# Side-chain choices in a minibinder against a Pleosporales CENP-V/GFA domain protein

The surface covered by this binder was a patch of β-strands bordered mostly by loops, on a CENP-V/GFA domain-containing protein from Pleosporales. The strands offered hydrophobic side chains alongside a histidine and a lysine, while the loops supplied serines, an asparagine and acidic residues.

Target sequence: MTEGRCNCGGIKVSIPALPEKSIICYCSNCRRAGSSMGSIIYSPDKSEVTINDPDGNLKSYKDSDTKSGNTITRQFCSNCGCPIVSLVGSKLFLKGGLFEQIPIPGHKSFAEEEPSWMSILEPDDKKI

Starting binder, 78 residues: GLVARARRMARRAKPGDNEEIQRQSEELVEESHGLMRRIEALRQTAPGSPAANAEIARLQEQLREVRDATVELNIHLQ

Backbone model:
Amino acid sequence: MTEGRCNCGGIKVSIPALPEKSIICYCSNCRRAGSSMGSIIYSPDKSEVTINDPDGNLKSYKDSDTKSGNTITRQFCSNCGCPIVSLVGSKLFLKGGLFEQIPIPGHKSFAEEEPSWMSILEPDDKKI
Amino acid sequence: GLVARARRMARRAKPGDNEEIQRQSEELVEESHGLMRRIEALRQTAPGSPAANAEIARLQEQLREVRDATVELNIHLQ
Repeated sequence: MTEGRCNCGGIKVSIPALPEKSIICYCSNCRRAGSSMGSIIYSPDKSEVTINDPDGNLKSYKDSDTKSGNTITRQFCSNCGCPIVSLVGSKLFLKGGLFEQIPIPGHKSFAEEEPSWMSILEPDDKKI
Repeated sequence: GLVARARRMARRAKPGDNEEIQRQSEELVEESHGLMRRIEALRQTAPGSPAANAEIARLQEQLREVRDATVELNIHLQ
């Protein structure tokens, strides 16, 4: 088991293990959520994700203005503002920054929106 | 196989494919659960056996392929 948390610690998220490779998503929603060029996310089986929110801080925003055309429910901590997960259909995308370790990205989403001034290097100095 | 089919879908995915993407993704998740059960059974029934260790390594490689294909499909949903 591995555990992540929001900034205030009021919401904790557990999964059996971190994935070998993360996903980096460059869409504009993930840029805003990550306050960066995008967001690191994981796509675990939803049944393996445990969200512990004893204070009821987890709130939802239904976002219909998405690049995929899907409505995505974005969940965040109402006390500290941290994004936690996004839900679409039966699938859950987990924000990787909640965890102390972040595996190297091995999958790109909306790769055409990757900033021209950056690249991701694998351990063998190969770009991905 | 399921992985090859999923990778073809991921390469060709269009906005109208969301239901089929979810269906194939769920099939891959079920396949991953089956692989995990087989690995656990070998660890319990033949711990330390060289034959069991070789089979576990083979199943772990299959599990990695299934999980990668699942991610390749799922990223089209967001």

The binder met this surface with helices 2 and 3. Helix 2 made mainly polar contacts, with target D45, N70, S90 and K91. Helix 3 and the C-terminal residue lay against target I23, C25, F93 and H107, with hydrogen bonds around them.

Every structure and binding verdict here came from computation, and none from experiment. Each round tested a substitution on the template, meaning the best design up to that point, and only substitutions that improved on it were carried forward.

## The strand face and the target's N70 loop

Round 1 tested N74S in helix 3, and the variant was predicted to bind more weakly. The asparagine had hydrogen-bonded to target S43 while resting against K91 and F93, and of these serine kept only K91. Helix 2 also lost its hydrogen bonds to target S90 and K91, although binder N18 and I75 gained contacts. Serine was probably too short to span the site.

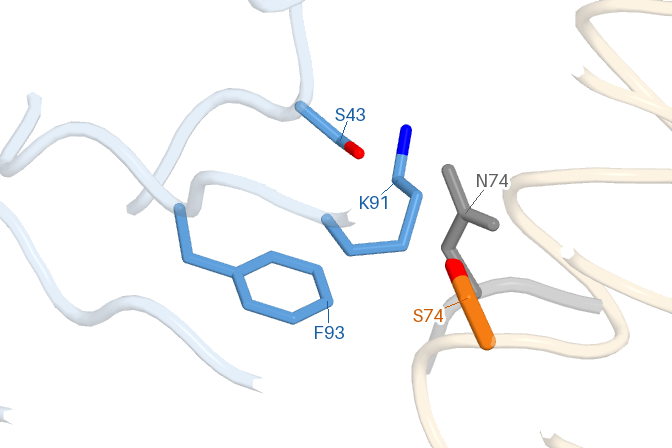
N74S beside target S43, K91 and F93, with the old side chain in gray, the new one in orange and target residues in blue. The close-ups each come from a single predicted structure, whose polar contacts are dashed; the discussion ignores those that don't recur across predictions.

In round 2, N18Y in helix 2 was predicted to be tolerated. A hydrogen bond to target N70 gave way to ring packing against N70 and V88. The two kinds of contact seemed to be worth about the same, and the template kept N18.

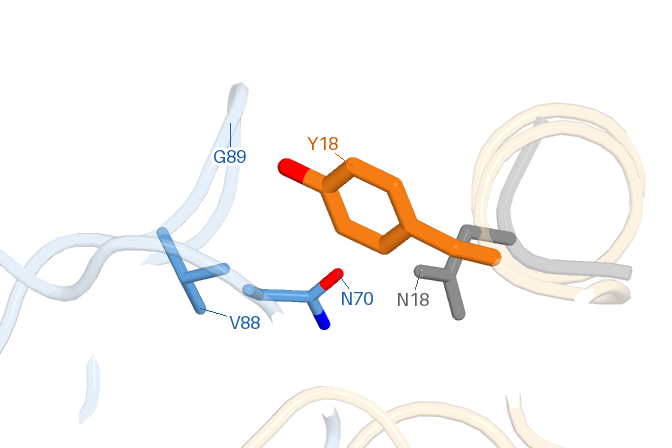
N18Y with target N70, V88 and G89.

V71Y, in helix 3, left the modelled interface about as good as before in round 3. Valine had touched target I23 and H107. Tyrosine kept both, reached P19, Y42 and S43, and hydrogen-bonded to the S43 backbone. Elsewhere, binder I75 and Q78 gained contacts while N74 lost its packing against target K91. There was evidently room for a ring, but the wider footprint brought no net benefit.

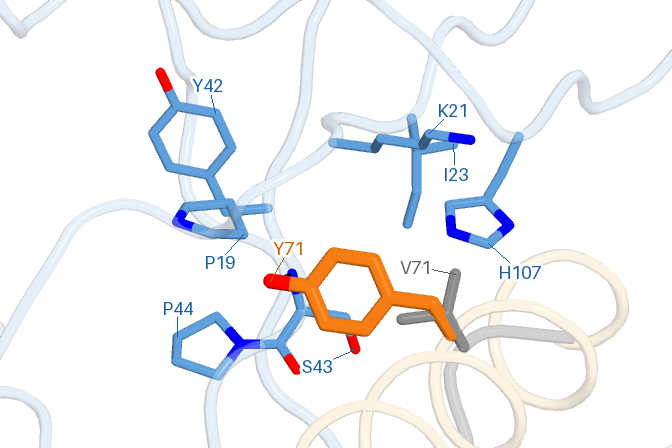
V71Y among target P19, I23, Y42, S43 and H107.

Round 4 placed D68Y a turn earlier in the same helix, and it underperformed badly in silico. The aspartate had lain against target H107 and hydrogen-bonded to it, whereas the tyrosine variant could not be placed reliably on the target. A compact carboxylate is a good partner for a histidine, and a bulky phenol probably could not reproduce that geometry.

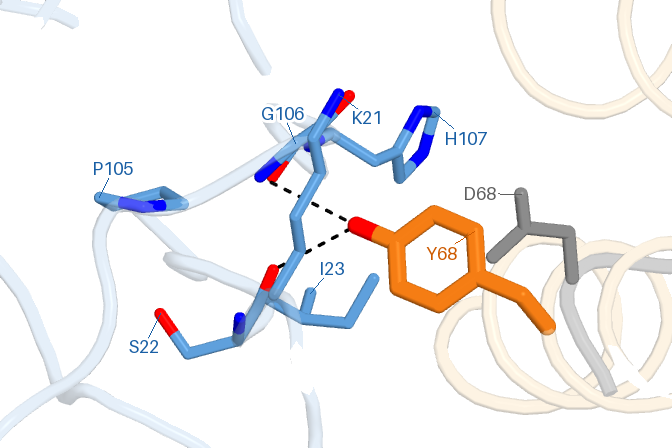
D68Y near target K21, I23, P105 and H107.

## The two ends of the helix 3 contact

With L77P in round 5, the modelled interface deteriorated sharply. At the end of helix 3, leucine had leaned on target K91 while its backbone hydrogen-bonded to S68 and N70. The variant gave no trustworthy bound arrangement. Proline lacks an amide hydrogen and restricts the main chain, so it may have distorted the turn that presented this backbone to the target loop.

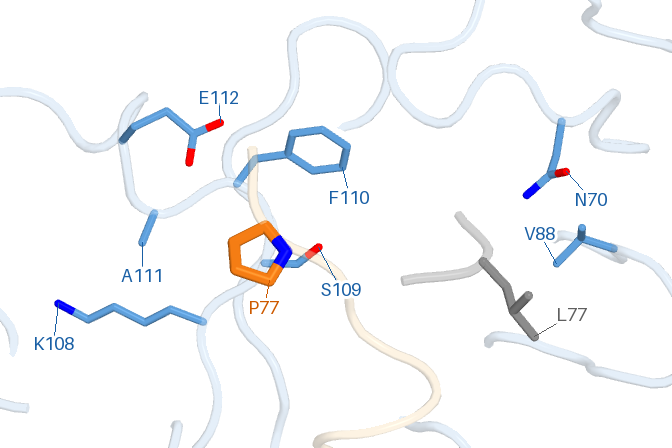
L77P, laid onto the earlier design's pose, with target N70, V88, S109 and F110.

Round 6 tried R64P, further back along helix 3, and predicted binding hardly moved. Arginine had touched target E20. Proline made no lasting contact with the target, while binder N18 picked up packing against target N70. The E20 contact therefore looked dispensable, though the contacts did not explain why the helix accepted a proline here.

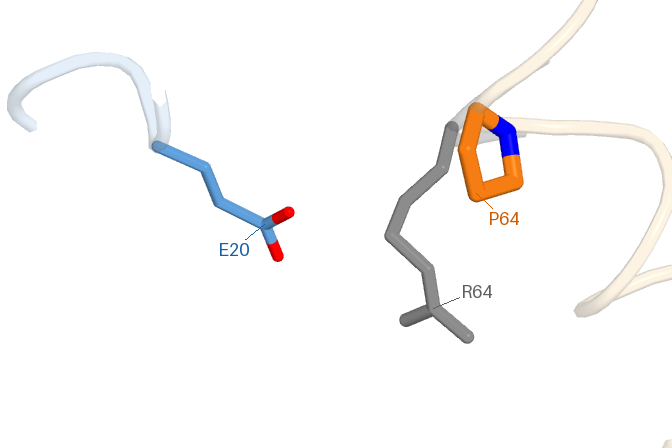
R64P and target E20.

## Helix 3 opposite target S43 and I23

N74E was predicted to bind worse in round 7. The asparagine's contacts with target S43, K91 and F93 had no counterpart to inspect, because the variant's placement was uncertain. A nearby lysine might seem to invite glutamate, but the longer side chain cannot donate a hydrogen bond, and its charge may have been unwelcome beside F93.

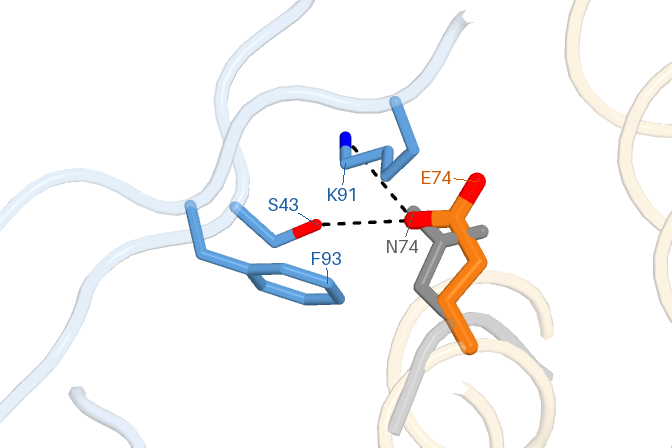
N74E with target S43, K91 and F93.

In round 8, N74M underperformed the template in silico, again without a dependable complex. Methionine could in principle pack against target F93, but it is a poor replacement for an amide bonded to S43. Taken with serine and glutamate, it suggested that this site depended on both the size and the neutral polarity of asparagine.

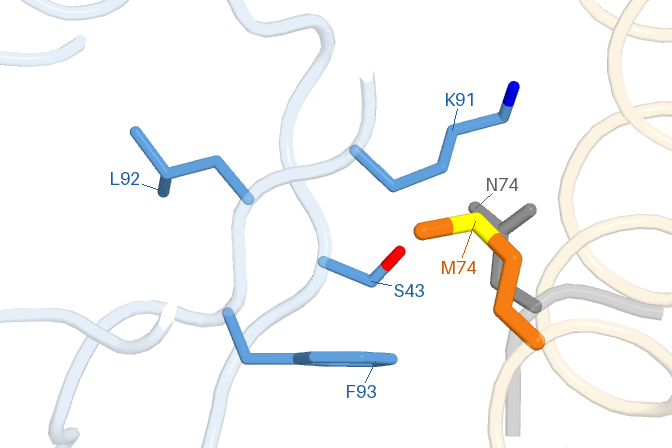
N74M with target S43, K91, L92 and F93.

Round 9 introduced V71T, which was predicted to bind about as well as the template. Threonine has nearly the same branched shape as valine, and it preserved the packing against target I23 and H107. Binder Q78 also reached target I41, with no evident benefit, so V71 stayed.

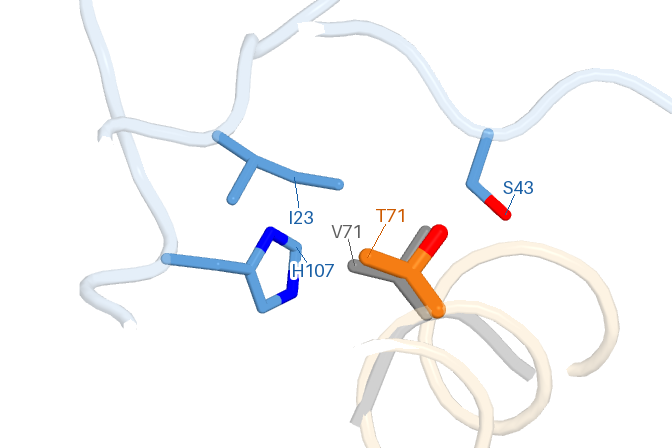
V71T beside target I23, S43 and H107.

## The target's S90 loop and the binder's C-terminus

Q22S, in helix 2, made little difference in silico in round 10. Glutamine had hydrogen-bonded to the backbone of target S90, whereas the shorter serine found no consistent partner. Binder L77 also lost contact with target K91. Neither interaction appeared to contribute much.

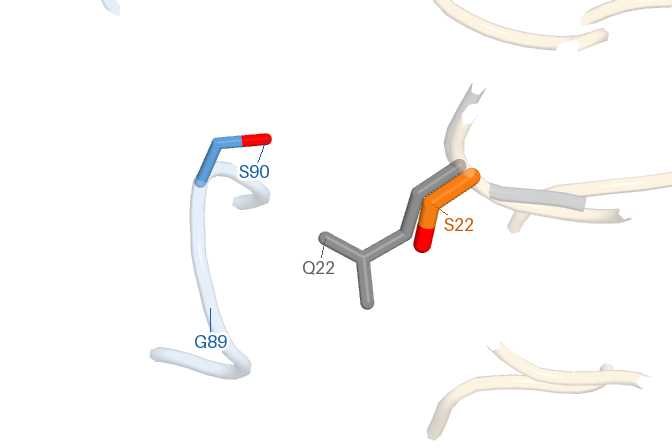
Q22S next to target G89 and S90.

Round 11 changed the last residue with Q78I, and the modelled interface improved. Like glutamine, isoleucine sat against target C25 and F93 and bonded to S68 through its backbone, but it gave up the side-chain hydrogen bond to S109. A branched hydrocarbon probably suited the nonpolar cysteine and phenylalanine well enough to outweigh that loss. Q78I became part of the template.

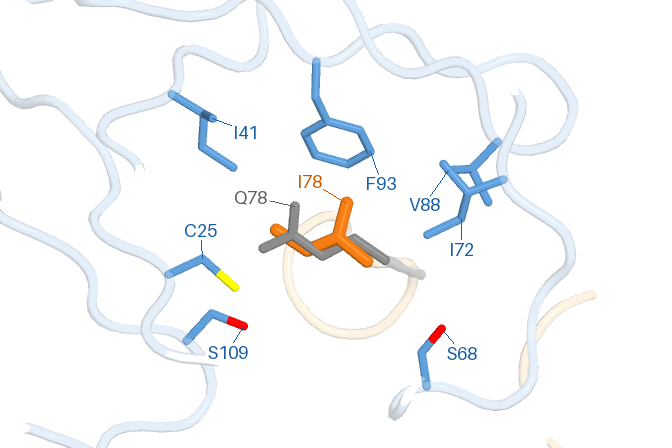
Q78I among target C25, I41, S68, F93 and S109.

In round 12, I75N near the end of helix 3 was predicted to be severely damaging. Isoleucine had made a hydrophobic contact with target I23, and with asparagine no convincing complex emerged. A short polar amide was likely a poor cover for that nonpolar surface.

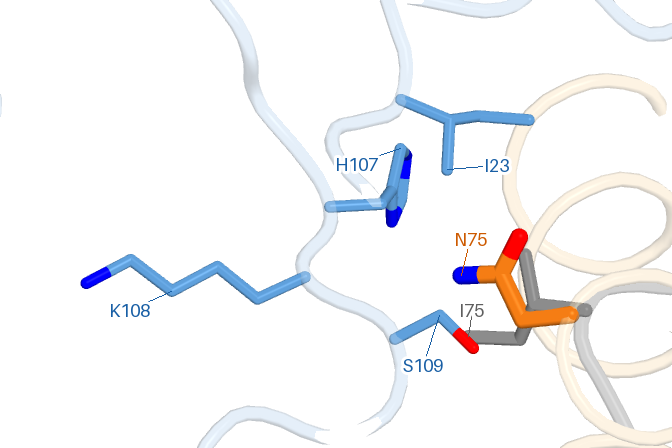
I75N with target I23, H107, K108 and S109.

Round 13 tested I75Q, which was predicted to bind more weakly than the template. Glutamine still touched target I23 and added a backbone hydrogen bond to S109, while binder I78 reached target I41. Its extra methylene may explain why it did less harm than asparagine. Both results pointed to a preference for hydrocarbon against I23, which the added contacts did not offset.

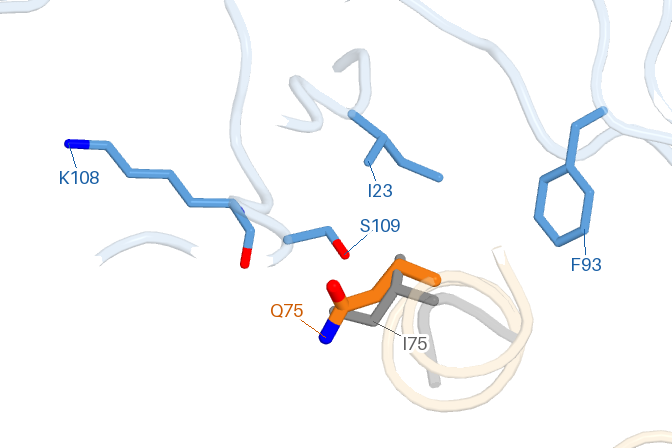
I75Q with target I23, F93, K108 and S109.

V71T returned in round 14, now alongside I78, and performed on a par with the template in silico. Threonine again matched valine's contacts with target I23 and H107. The site apparently accepted a hydroxyl without rewarding it, and valine was retained.

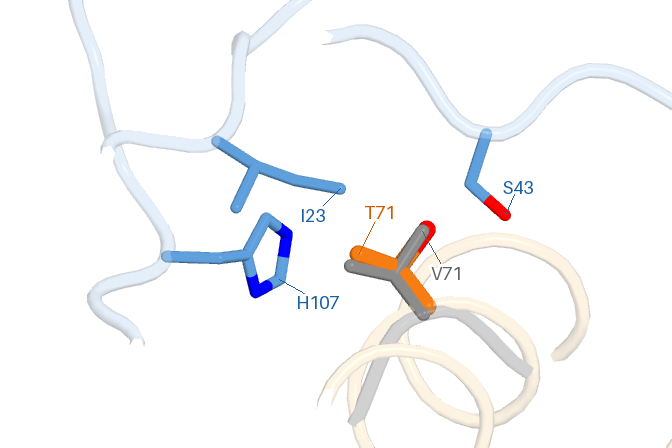
V71T and the neighbouring target residues I23, S43 and H107.

## Helix 2 along target K91 and D45

The round 15 variant, E26D in helix 2, was predicted to bind more tightly. Glutamate had hydrogen-bonded to target S90, and aspartate kept that bond while adding a salt bridge to K91. Since the charge was unchanged, the gain plausibly came from placement, with the shorter side chain holding its carboxylate where it could serve both partners. E26D joined Q78I in the template.

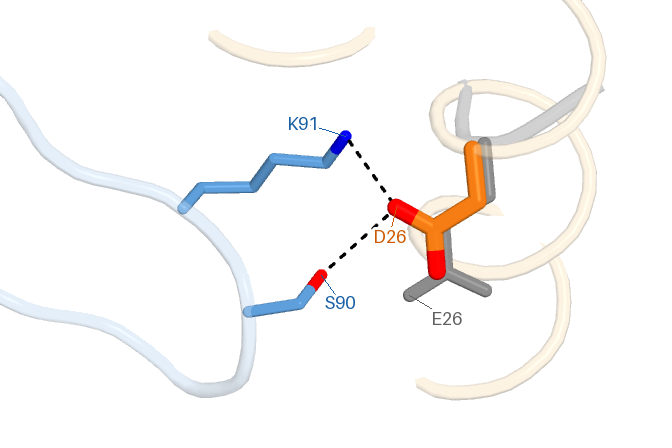
E26D facing target S90 and K91.

Round 16 moved a turn along the helix to V29Y, and the modelled interface deteriorated. Valine had only grazed target D45 and K91. Tyrosine pressed against P44 and D45 and hydrogen-bonded to the backbones of S43 and P44. Binder H33, however, switched its hydrogen bond from target D45 to E48, and binder N74 lost its packing against target K91. These shifts may have cost more than was gained by the ring and by new packing at binder Q22 and D68.

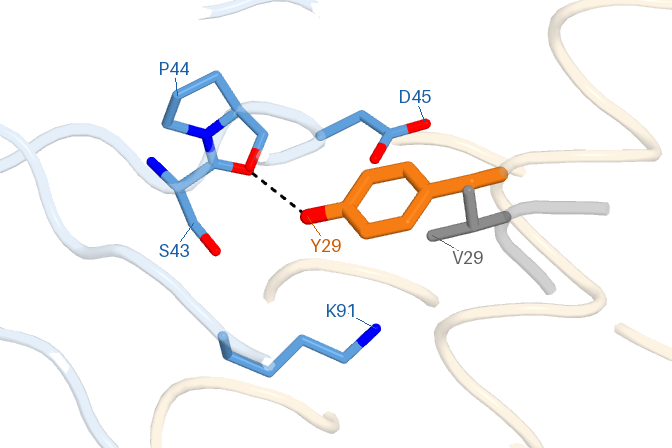
V29Y with target S43, P44, D45 and K91.

V29H, in round 17, was predicted to bind far worse. Histidine replaced valine's light touch with packing and a hydrogen bond to target D45. Meanwhile, binder H33 lost its own bond to D45, and binder I78 lost contact with target C25. Both rings tried at position 29 thus seemed to displace an existing interaction, although the contacts did not clearly explain the larger penalty for histidine.

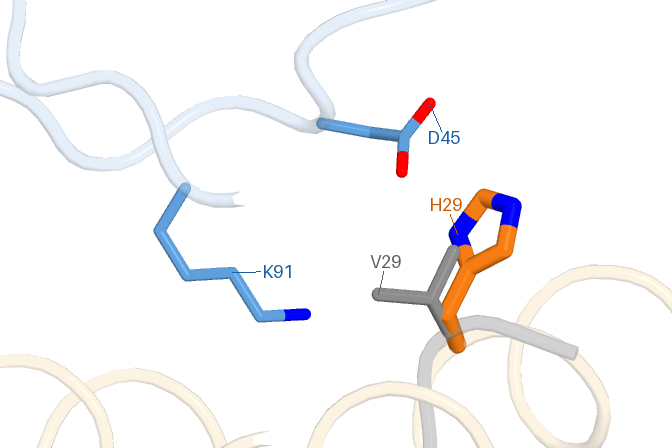
V29H beside target D45 and K91.

In round 18, Q22F outperformed the template in silico. The glutamine's hydrogen bond to the target S90 backbone was exchanged for ring packing against V88, G89 and K91. Binder N18 gained a hydrogen bond to the backbone of target S68, while binder L77 came away from target V88 and K91. Serine had already suggested that the original bond was expendable, and phenylalanine probably made better use of the nonpolar surface offered by a valine, a glycine and the stem of a lysine. Q22F was carried forward.

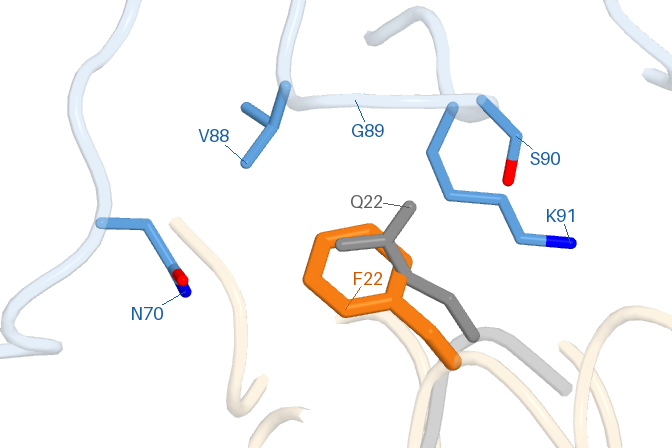
Q22F among target N70, V88, G89, S90 and K91.

## The edge at target E20

Round 19 tested R64K in helix 3, a substitution predicted to be neutral. In this template arginine formed a salt bridge with target E20, and lysine did the same. Binder I78 lost contact with target C25 without a clear penalty. As with proline, the result suggested an undemanding position, and R64 stayed.

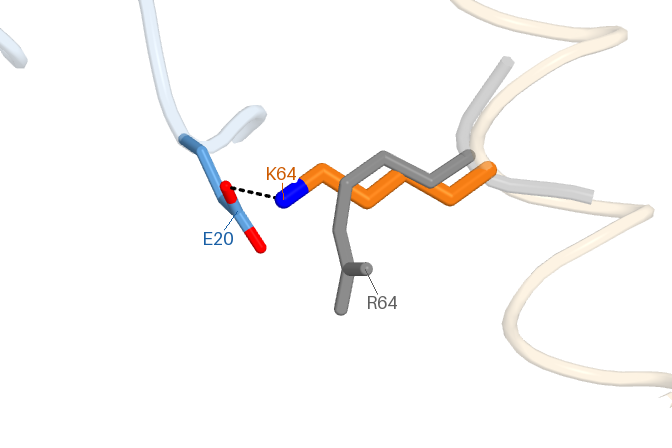
R64K opposite target E20.

## The whole interface

The best design of the series carried Q22F/E26D/Q78I and was predicted to bind far better than the starting design, with a confidently modelled interface.

Final sequence: GLVARARRMARRAKPGDNEEIFRQSDELVEESHGLMRRIEALRQTAPGSPAANAEIARLQEQLREVRDATVELNIHLI

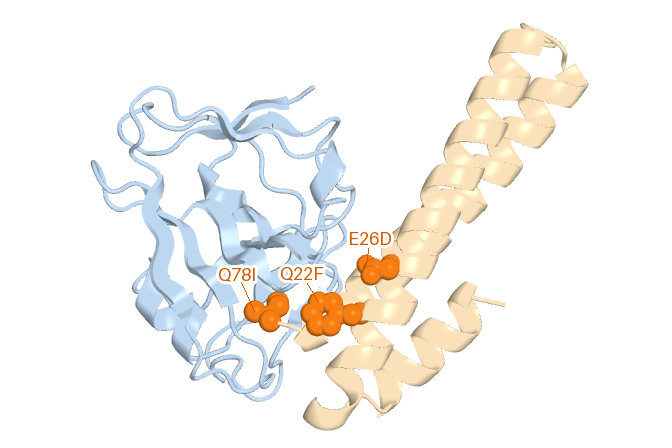
The whole final complex, with the target in pale blue, the binder in pale orange and the Q22F/E26D/Q78I side chains as orange spheres.

On the strand face, the predictions favored hydrophobic side chains flanked by compact polar ones. Binder I75 covered target I23, and binder I78 covered target C25 and F93, with isoleucine preferred to an amide at both positions. Beside them, binder N74 bonded to target S43 and outperformed every replacement tried in silico. Binder D68 paired with target H107, and the binder's C-terminal backbone engaged target S68 and N70.

On helix 2, the predictions favored an aromatic ring at position 22 against target V88, G89 and K91, and a short acid at position 26 for target S90 and K91. A small residue at 29 left binder H33 free to bond to target D45. Binder positions 18, 64 and 71 accepted the alternatives tried without gaining from them.

The changes to avoid, according to the models, were proline at binder position 77, tyrosine at 68, polar amides at 75, rings at 29 and departures from asparagine at 74. Extra contacts alone were a poor guide, and the predicted gains came where a side chain's length and polarity appeared to match the surface it already faced.